# Fitting a nanobody to an XRE family regulator

A surface that mixes charges, polar groups and exposed hydrophobic side chains poses an awkward chemical problem. A binder must cover the greasy parts while compensating each polar group for the water it displaces. Here a nanobody faces such a surface on an XRE family transcriptional regulator from Lachnospiraceae. Every structure below, and every gain, loss or tie, is a computational estimate rather than a measurement.

Target sequence, possibly one domain of the protein: MAMPSHLWVNGLWERINDEIWKQNKTKAGIAERCGFERKLLNGDCNISLTNLAKLCKELNVSADYLLFGK

Starting nanobody: QVKLEESGGGLVQAGGSLRLSCAASGSTSRIYEMGWFRQAPGKEREFVADINLNEGNTYYADSVKGRFTIYRDNYKNTVYLQMNSLKPEDTAVYYCNANLRFSAKDYWGQGTQVTVSS

Predicted complex (target, then binder):
């Protein structure tokens, strides 16, 4: 049985983690500045719209990029 | 595959110091961040410190700031946690964690026990 791919945003966490690397940040620092728990950045589920918006602002990237790689 | 091996734990009196080491092996070139977490019995695992391996930026939990220092060796395969002015509240199993570029997956070590007696 194939895993339903529509339940995941393909590449989301890979793009988030690459931006953290490029910007010389850490997951704990990002969580503190965004006001959410660090465990939300574990990459084991999709994130809420509110937390996505906080990440876009913190990392200075668009939602189109994080969601779709544009 | 990345494997993480912690060392340096032990028993120490309050006010003392310990240095933890975490050696990464395997496919380590993509590791972008390493860090330390700790878990006391009956409590949730909590963040202690991490370091970005690109330029060495660090972040510390408030409870350890000024007492603990995370740093890396020249090859970025080993990180250390220097723990000074230890308190009984620092007693926990300390776990090393590593995060990789272009991956959602992270890696954890087996943990090393730190016990601070009063």
């Amino acid at each position: 049985m194939a895993m339903p791919s529509h339940l995941w945003v393909n590449g989301l966490w890979e793009r988030i983690n690459d931006e953290i690397w490029k910007q010389n940040k850490t997951k704990a620092g990002i969580a503190e500045r965004c006001g959410f728990e660090r465990k939300l950045l574990n990459g084991d589920c999709n994130i809420s719209l509110t937390n996505l918006a906080k990440l876009c602002k913190e990392l200075n990237v668009s939602a189109d990029y994080l969601l779709f790689g544009k | 595959q990345v494997k993480l091996e912690e060392s340096g734990g032990g028993l120490v009196q309050a006010g003392g110091s310990l240095r933890l080491s975490c050696a990464a092996s395997g496919s380590t070139s993509r590791i972008y961040e390493m860090g330390w977490f700790r878990q006391a019995p009956g409590k949730e695992r909590e963040f202690v410190a991490d370091i970005n391996l690109n330029e060495g930026n660090t972040y510390y939990a408030d409870s350890v700031k000024g007492r603990f220092t995370i740093y890396r060796d020249n090859y970025k395969n080993t990180v250390y946690l220097q723990m000074n002015s230890l308190k009984p509240e620092d007693t926990a199993v300390y776990y090393c964690n590593a995060n990789l570029r272009f991956s959602a997956k992270d890696y954890w070590g087996q943990g090393t026990q730190v016990t601070v007696s009063s």

Numbering runs sequentially along each chain, without an antibody scheme. Each design modifies the working design, the best so far, and its replacements carry forward only if it comes out ahead.

## Y59M and A104D

Binder Tyr59, in the CDR2 loop, rests against target Ala28, Gly29 and Glu32, while Ala104 in CDR3 only grazes the target. What happens with methionine and aspartate in their places?

Prediction: The pair is disfavored by the calculation, and no reliable binding geometry emerges. Losing the flat ring or bringing a charge near the surface could be responsible.

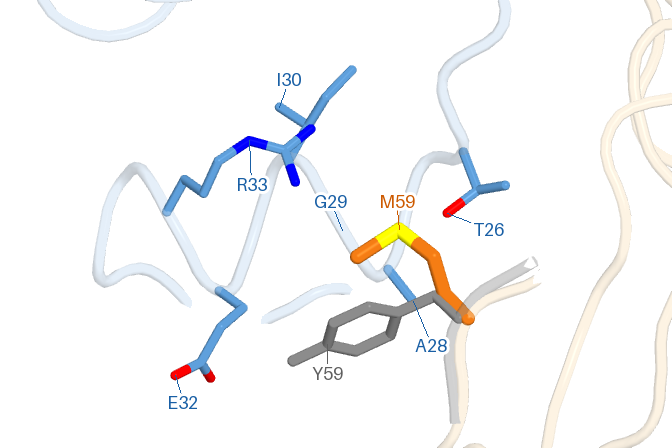
Y59M laid onto the earlier pose near target Ala28, Gly29 and Glu32, with the old side chain gray, the new one orange and target residues blue. Here and below, any dashes link polar atoms that lie close in one sampled model; the text counts only contacts that most of the models share.

## N52I and R101K

Binder Asn52 touches target Asn24 and hydrogen-bonds to the Lys25 backbone. Binder Arg101 forms a salt bridge with target Asp18 and leans on Trp21. Can isoleucine and lysine take over?

Prediction: Predicted affinity decreases sharply, and the nanobody's placement becomes uncertain. Lysine keeps the charge, whereas isoleucine's side chain cannot hydrogen-bond, a possible cause that this pairing cannot isolate.

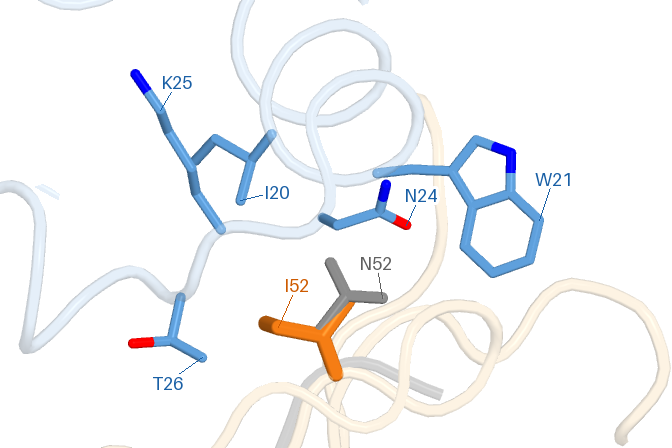
N52I laid onto the earlier pose beside target Asn24 and Lys25.

## E33Q and D106E

Binder Glu33, in CDR1, lies against target Thr26 and Lys27 and pairs with Arg38. Asp106, in CDR3, has no steady partner. What if the first acid becomes neutral and the second grows longer?

Prediction: This design comes out ahead and becomes the working design. Gln33 gives up the salt bridge but keeps a hydrogen bond to the target's Lys27 backbone. Glu106 forms salt bridges with target Lys27 and Arg38 and hydrogen-bonds to Asn42, which binder Ala104 now also meets. The extra methylene plausibly brings the acid within reach.

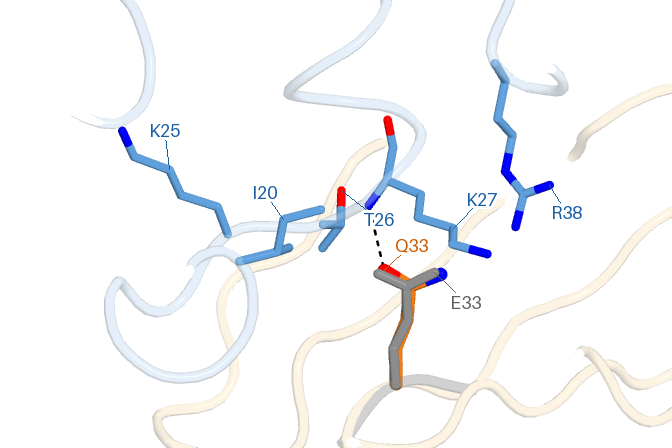
E33Q beside target Thr26, Lys27 and Arg38.

## D50V and S103N

Binder Asp50, in CDR2, hydrogen-bonds to target Thr26 and the backbone of Ala28. Binder Ser103 brushes target Glu14 and Asn17. How do valine and asparagine fare?

Prediction: Predicted binding is greatly reduced, with no dependable model of the complex. Valine's side chain cannot accept hydrogen bonds, which may explain the loss, though S103N could contribute.

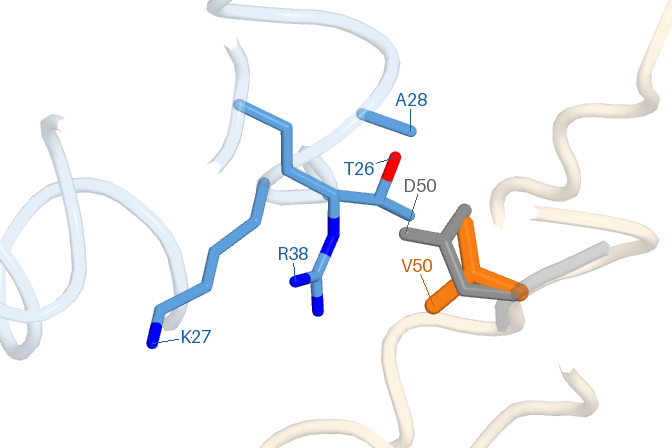
D50V laid onto the earlier pose near target Thr26 and Ala28.

## G56S and Y59S

Binder Gly56 makes no lasting contact, while Tyr59 covers target Ala28, Gly29 and Glu32. What does serine do at both CDR2 positions?

Prediction: Predicted binding is essentially unchanged, so the working design stays. Ser59 hydrogen-bonds to target Thr26, and the backbones of binder Ser56 and Asn57 bond to target Asn24. These polar contacts may offset the missing ring.

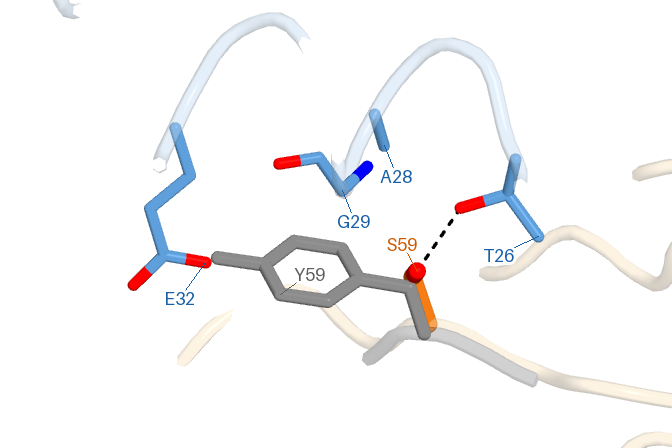
Y59S with target Thr26, Ala28, Gly29 and Glu32.

## N57D and L100Y

Binder Asn57 hydrogen-bonds to the backbone of target Asn24, and Leu100 in CDR3 has no regular partner. What follows from an acid at the first and an aromatic ring at the second?

Prediction: Together they are expected to hurt. Asp57 still touches target Asn24 but loses the hydrogen bond, Tyr100 finds no steady contact, and binder Asn52 loses a bond to the target's Ile20 backbone. Position 57 may need a hydrogen-bond donor, which aspartate's side chain lacks.

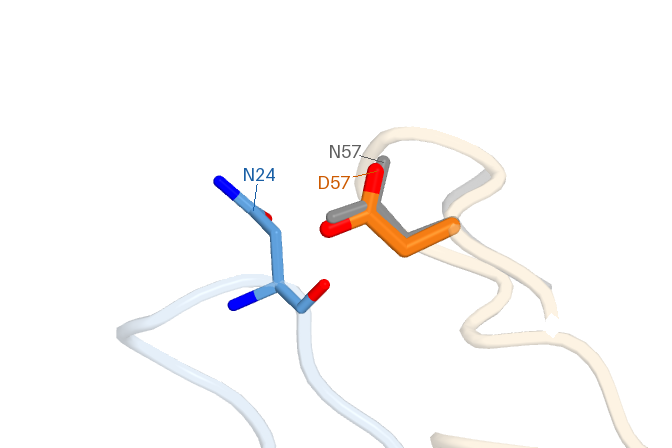
N57D next to target Asn24.

## D50I

Binder Asp50 engages target Thr26 and the Ala28 backbone. Can isoleucine, as the only replacement, fill that space?

Prediction: The calculation strongly disfavors it and cannot place the nanobody with confidence. This time the loss belongs to position 50. A hydrocarbon probably leaves the target's hydroxyl and backbone NH covered but unpaired.

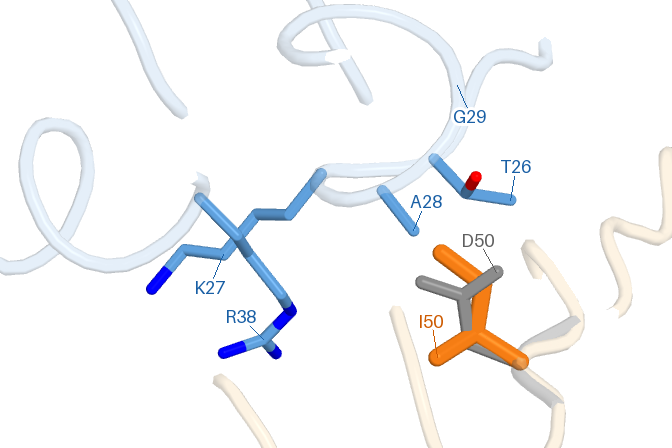
D50I laid onto the earlier pose near target Thr26, Lys27 and Ala28.

## Y32E and S103H

Binder Tyr32, in CDR1, hydrogen-bonds to target Asn17 and lies against Ile20 and Trp21. Binder Ser103 skims target Glu14 and Asn17. What do glutamate and histidine change?

Prediction: The design is about level in the calculation and is not kept. The new glutamate still contacts target Ile20 and Trp21, and His103 grazes target Asn17. Binder Glu106 loses its bridge to target Lys27. The contacts do not explain why these losses cost so little.

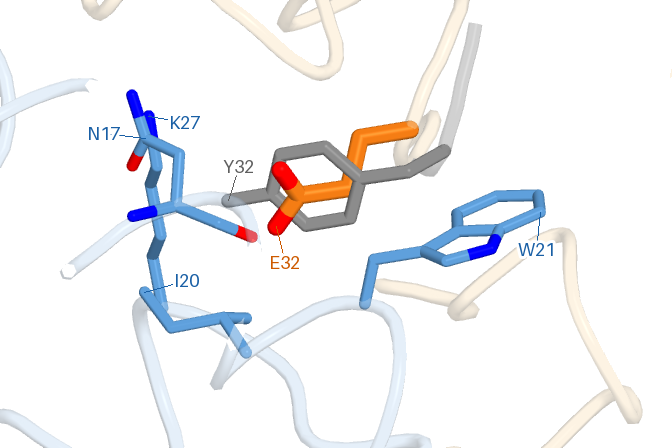
Y32E among target Asn17, Ile20 and Trp21.

## N54M

Binder Asn54, in CDR2, touches target Trp21 and hydrogen-bonds to its backbone. How does a longer, nonpolar side chain compare?

Prediction: Predicted affinity holds roughly steady, and Asn54 stays. Met54 lies against target Trp21 and Lys22, so added nonpolar contact may balance the lost hydrogen bond.

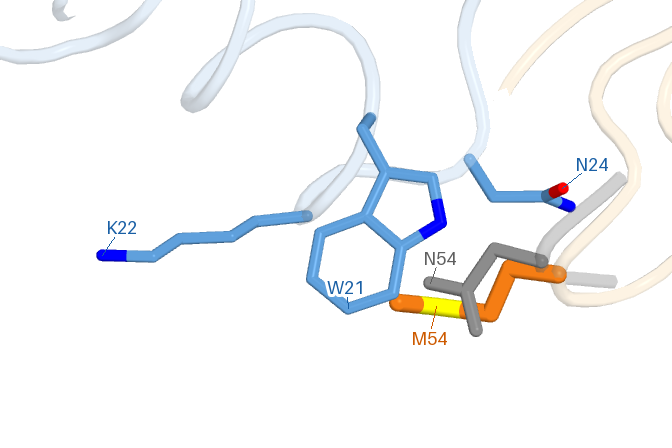
N54M beside target Trp21, Lys22 and Asn24.

## E55G

Binder Glu55, in CDR2, rests against target Asn24 and bonds to it through its own backbone. What happens without the side chain?

Prediction: Predicted affinity increases, and E55G joins the working design. Gly55 keeps the backbone hydrogen bond, and the backbone of binder Asn57 gains one to target Asn24. Glycine allows backbone angles that other residues resist, which may let the loop settle around this asparagine.

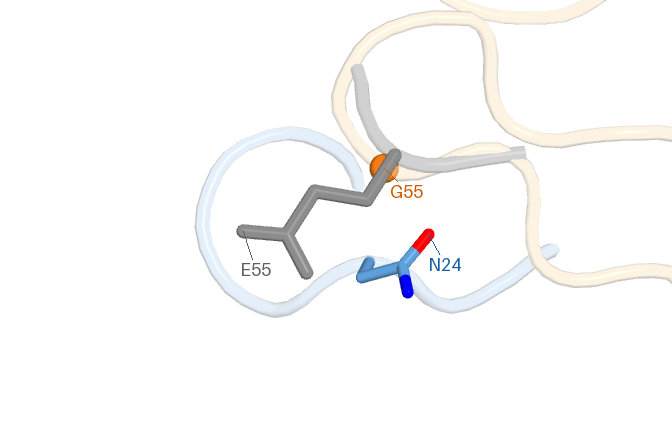
E55G next to target Asn24.

## Y32P and R101S

Binder Tyr32 contacts target Asn17, Ile20 and Trp21, while binder Arg101 reaches target Asp18 and Trp21. What if both shrink?

Prediction: Predicted binding is about the same, and neither replacement carries forward. Pro32 touches only target Trp21, Ser101 has no stable partner, and binder Glu106 loses its bridge to target Lys27. The lost contacts may be worth less than they appear.

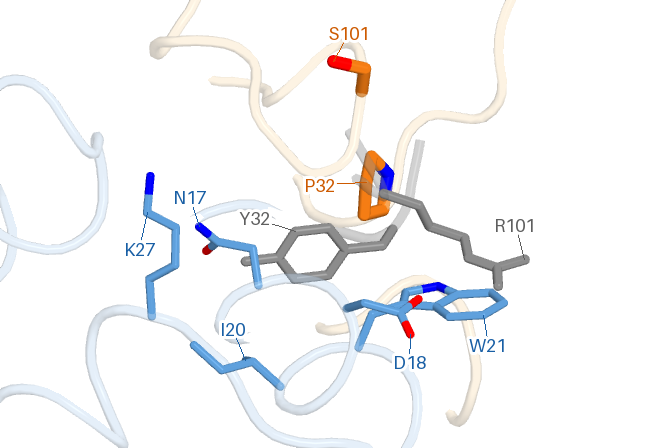
Y32P and R101S with target Asn17, Asp18, Ile20 and Trp21.

## D50Y and Y59R

Binder Asp50 bonds to target Thr26 and Ala28, and binder Tyr59 covers the adjoining target helix. How do tyrosine and arginine suit these places?

Prediction: The design comes out far behind, without a trustworthy pose. Arginine might in principle pair with target Glu32, but a bulky ring at position 50 could crowd the site and disrupt its hydrogen bonds.

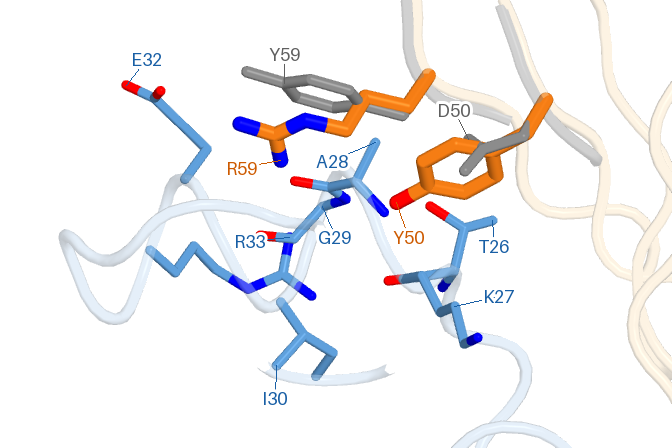
D50Y and Y59R laid onto the earlier pose near target Thr26, Ala28 and Glu32.

## D50H

Binder Asp50 accepts hydrogen bonds from target Thr26 and the Ala28 backbone. Can histidine, also polar, do that job?

Prediction: Predicted affinity decreases steeply, leaving the binding geometry unresolved. Polarity alone seems insufficient. As with the other replacements here, the likely missing feature is a compact, negatively charged acceptor.

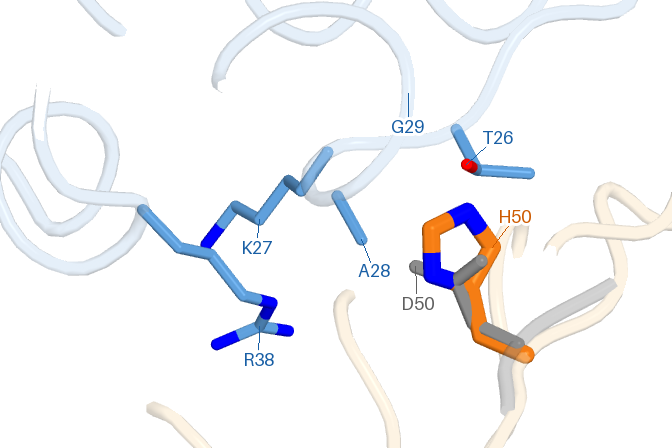
D50H laid onto the earlier pose near target Thr26, Ala28 and Arg38.

## E106T

Binder Glu106 pairs with target Lys27 and Arg38 and touches Asn42. What does a short, neutral threonine do here?

Prediction: Predicted binding is reduced. Thr106 makes only glancing contact with target Lys27, and binder Asn99 loses its hydrogen bond to that lysine. Binder Phe47 gains contact with target Arg38, and binder Ala104 shifts from target Asn42 to Gly43, but these changes apparently cannot replace the salt bridges.

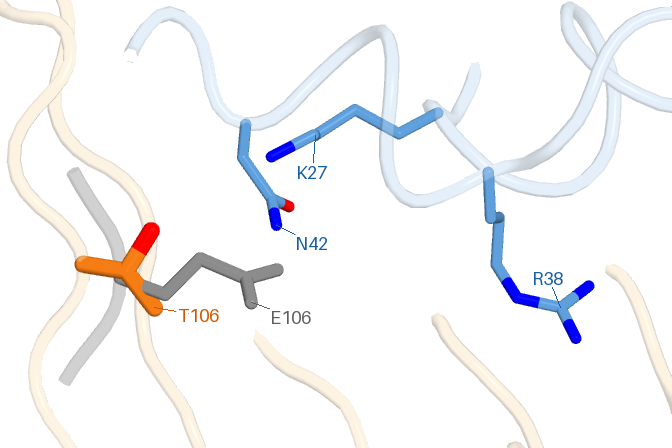
E106T with target Lys27, Arg38 and Asn42.

## Y32F and R101P

Binder Tyr32 hydrogen-bonds to target Asn17, binder Arg101 pairs with target Asp18, and both touch target Trp21. What comes of removing the hydroxyl and the charge?

Prediction: The calculation shows no clear preference, so the working design stands. Both polar interactions disappear, but Phe32 meets target Ile20 and Trp21, and Pro101 also meets that tryptophan. Nonpolar contact may be enough on this helix.

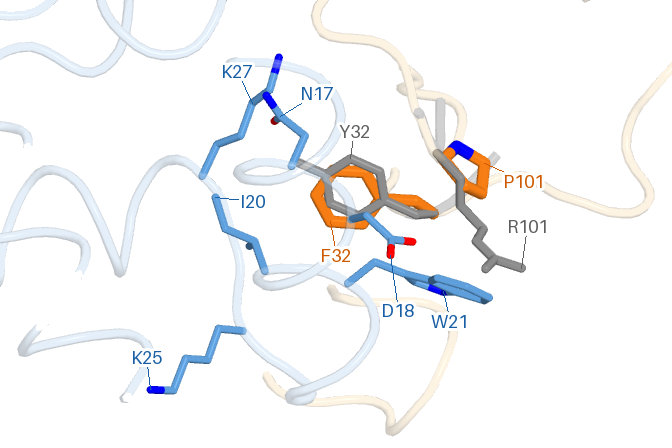
Y32F and R101P with target Asn17, Asp18, Ile20 and Trp21.

## D50I alongside Gly55

Binder Asp50 still bonds to target Thr26 and Ala28, but its loop now contains Gly55. How does isoleucine fare in this setting?

Prediction: It is again expected to hurt badly, and no convincing complex forms in the model. The altered loop does not appear to relieve the need for aspartate's hydrogen bonds.

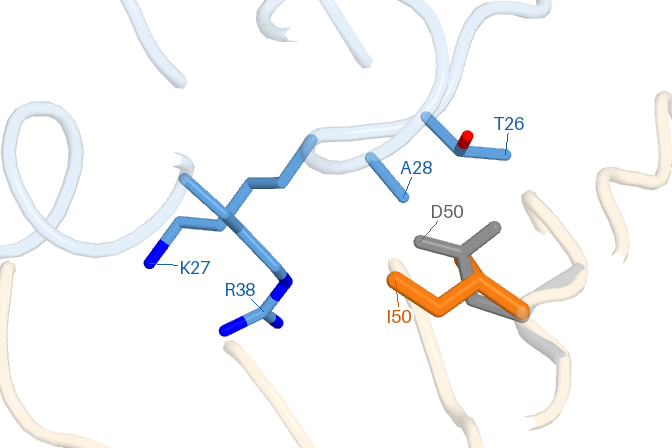
D50I laid onto the earlier pose beside target Thr26, Lys27, Ala28 and Arg38.

## R30G and Y32F

In CDR1, binder Arg30 has no persistent target contact, while Tyr32 bonds to target Asn17 and covers Ile20 and Trp21. What do glycine and phenylalanine do together?

Prediction: Predicted binding is improved, and both enter the working design. Gly30 stays unengaged, and Phe32 rests on target Asn17, Ile20 and Trp21. Binder Leu100 gains a backbone hydrogen bond to target Asn17 and binder Arg101 settles against target Asp18, while binder Ala104 leaves target Asn42. The loops may have readjusted, but neither replacement was tried alone, so neither can take the credit.

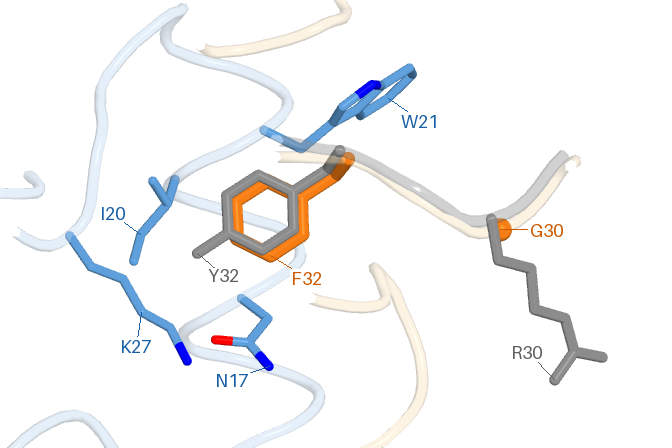
Y32F and R30G with target Asn17, Ile20, Trp21 and Lys27.

## The resulting design: R30G, Y32F, E33Q, E55G and D106E

The best design overall carries these five replacements. It comes out far ahead of the starting nanobody in the prediction, and its interface is modelled with confidence.

Final sequence: QVKLEESGGGLVQAGGSLRLSCAASGSTSGIFQMGWFRQAPGKEREFVADINLNGGNTYYADSVKGRFTIYRDNYKNTVYLQMNSLKPEDTAVYYCNANLRFSAKEYWGQGTQVTVSS

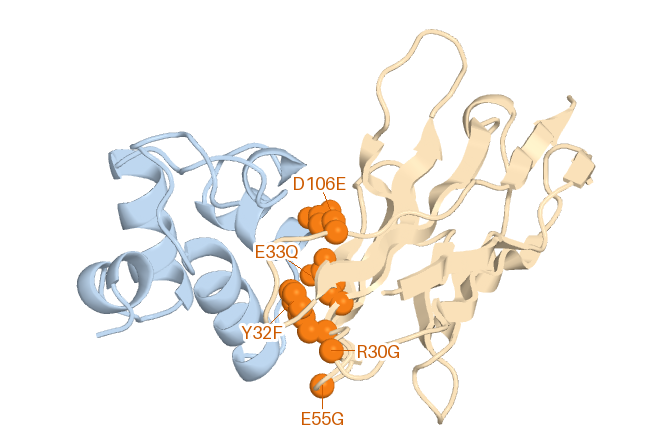
The whole final complex, with the target pale blue, the binder pale orange and side chains that differ from the start as orange spheres.

## What this target wants from a binder

Most clearly, the predictions favor aspartate at binder position 50, facing target Thr26 and the Ala28 backbone. Every design with a hydrophobic or bulky residue there falls far behind. They also favor a long acid at position 106, reaching target Lys27 and Arg38, in a design with neutral glutamine at 33.

Around target Asn24, the calculation favors glycine at binder position 55 and a CDR2 loop rich in backbone hydrogen bonds. Binder Asn52 and Asn57 look worth keeping, although that evidence comes from paired replacements.

The target helix bearing Ile20 and Trp21 is more forgiving. Phenylalanine at binder position 32 covers it in the best design, but positions 32, 54 and 101 each accept quite different side chains in designs with little predicted change. The predictions therefore favor exploring there, while avoiding replacements that remove the acids at 50 and 106 or the amides at 52 and 57.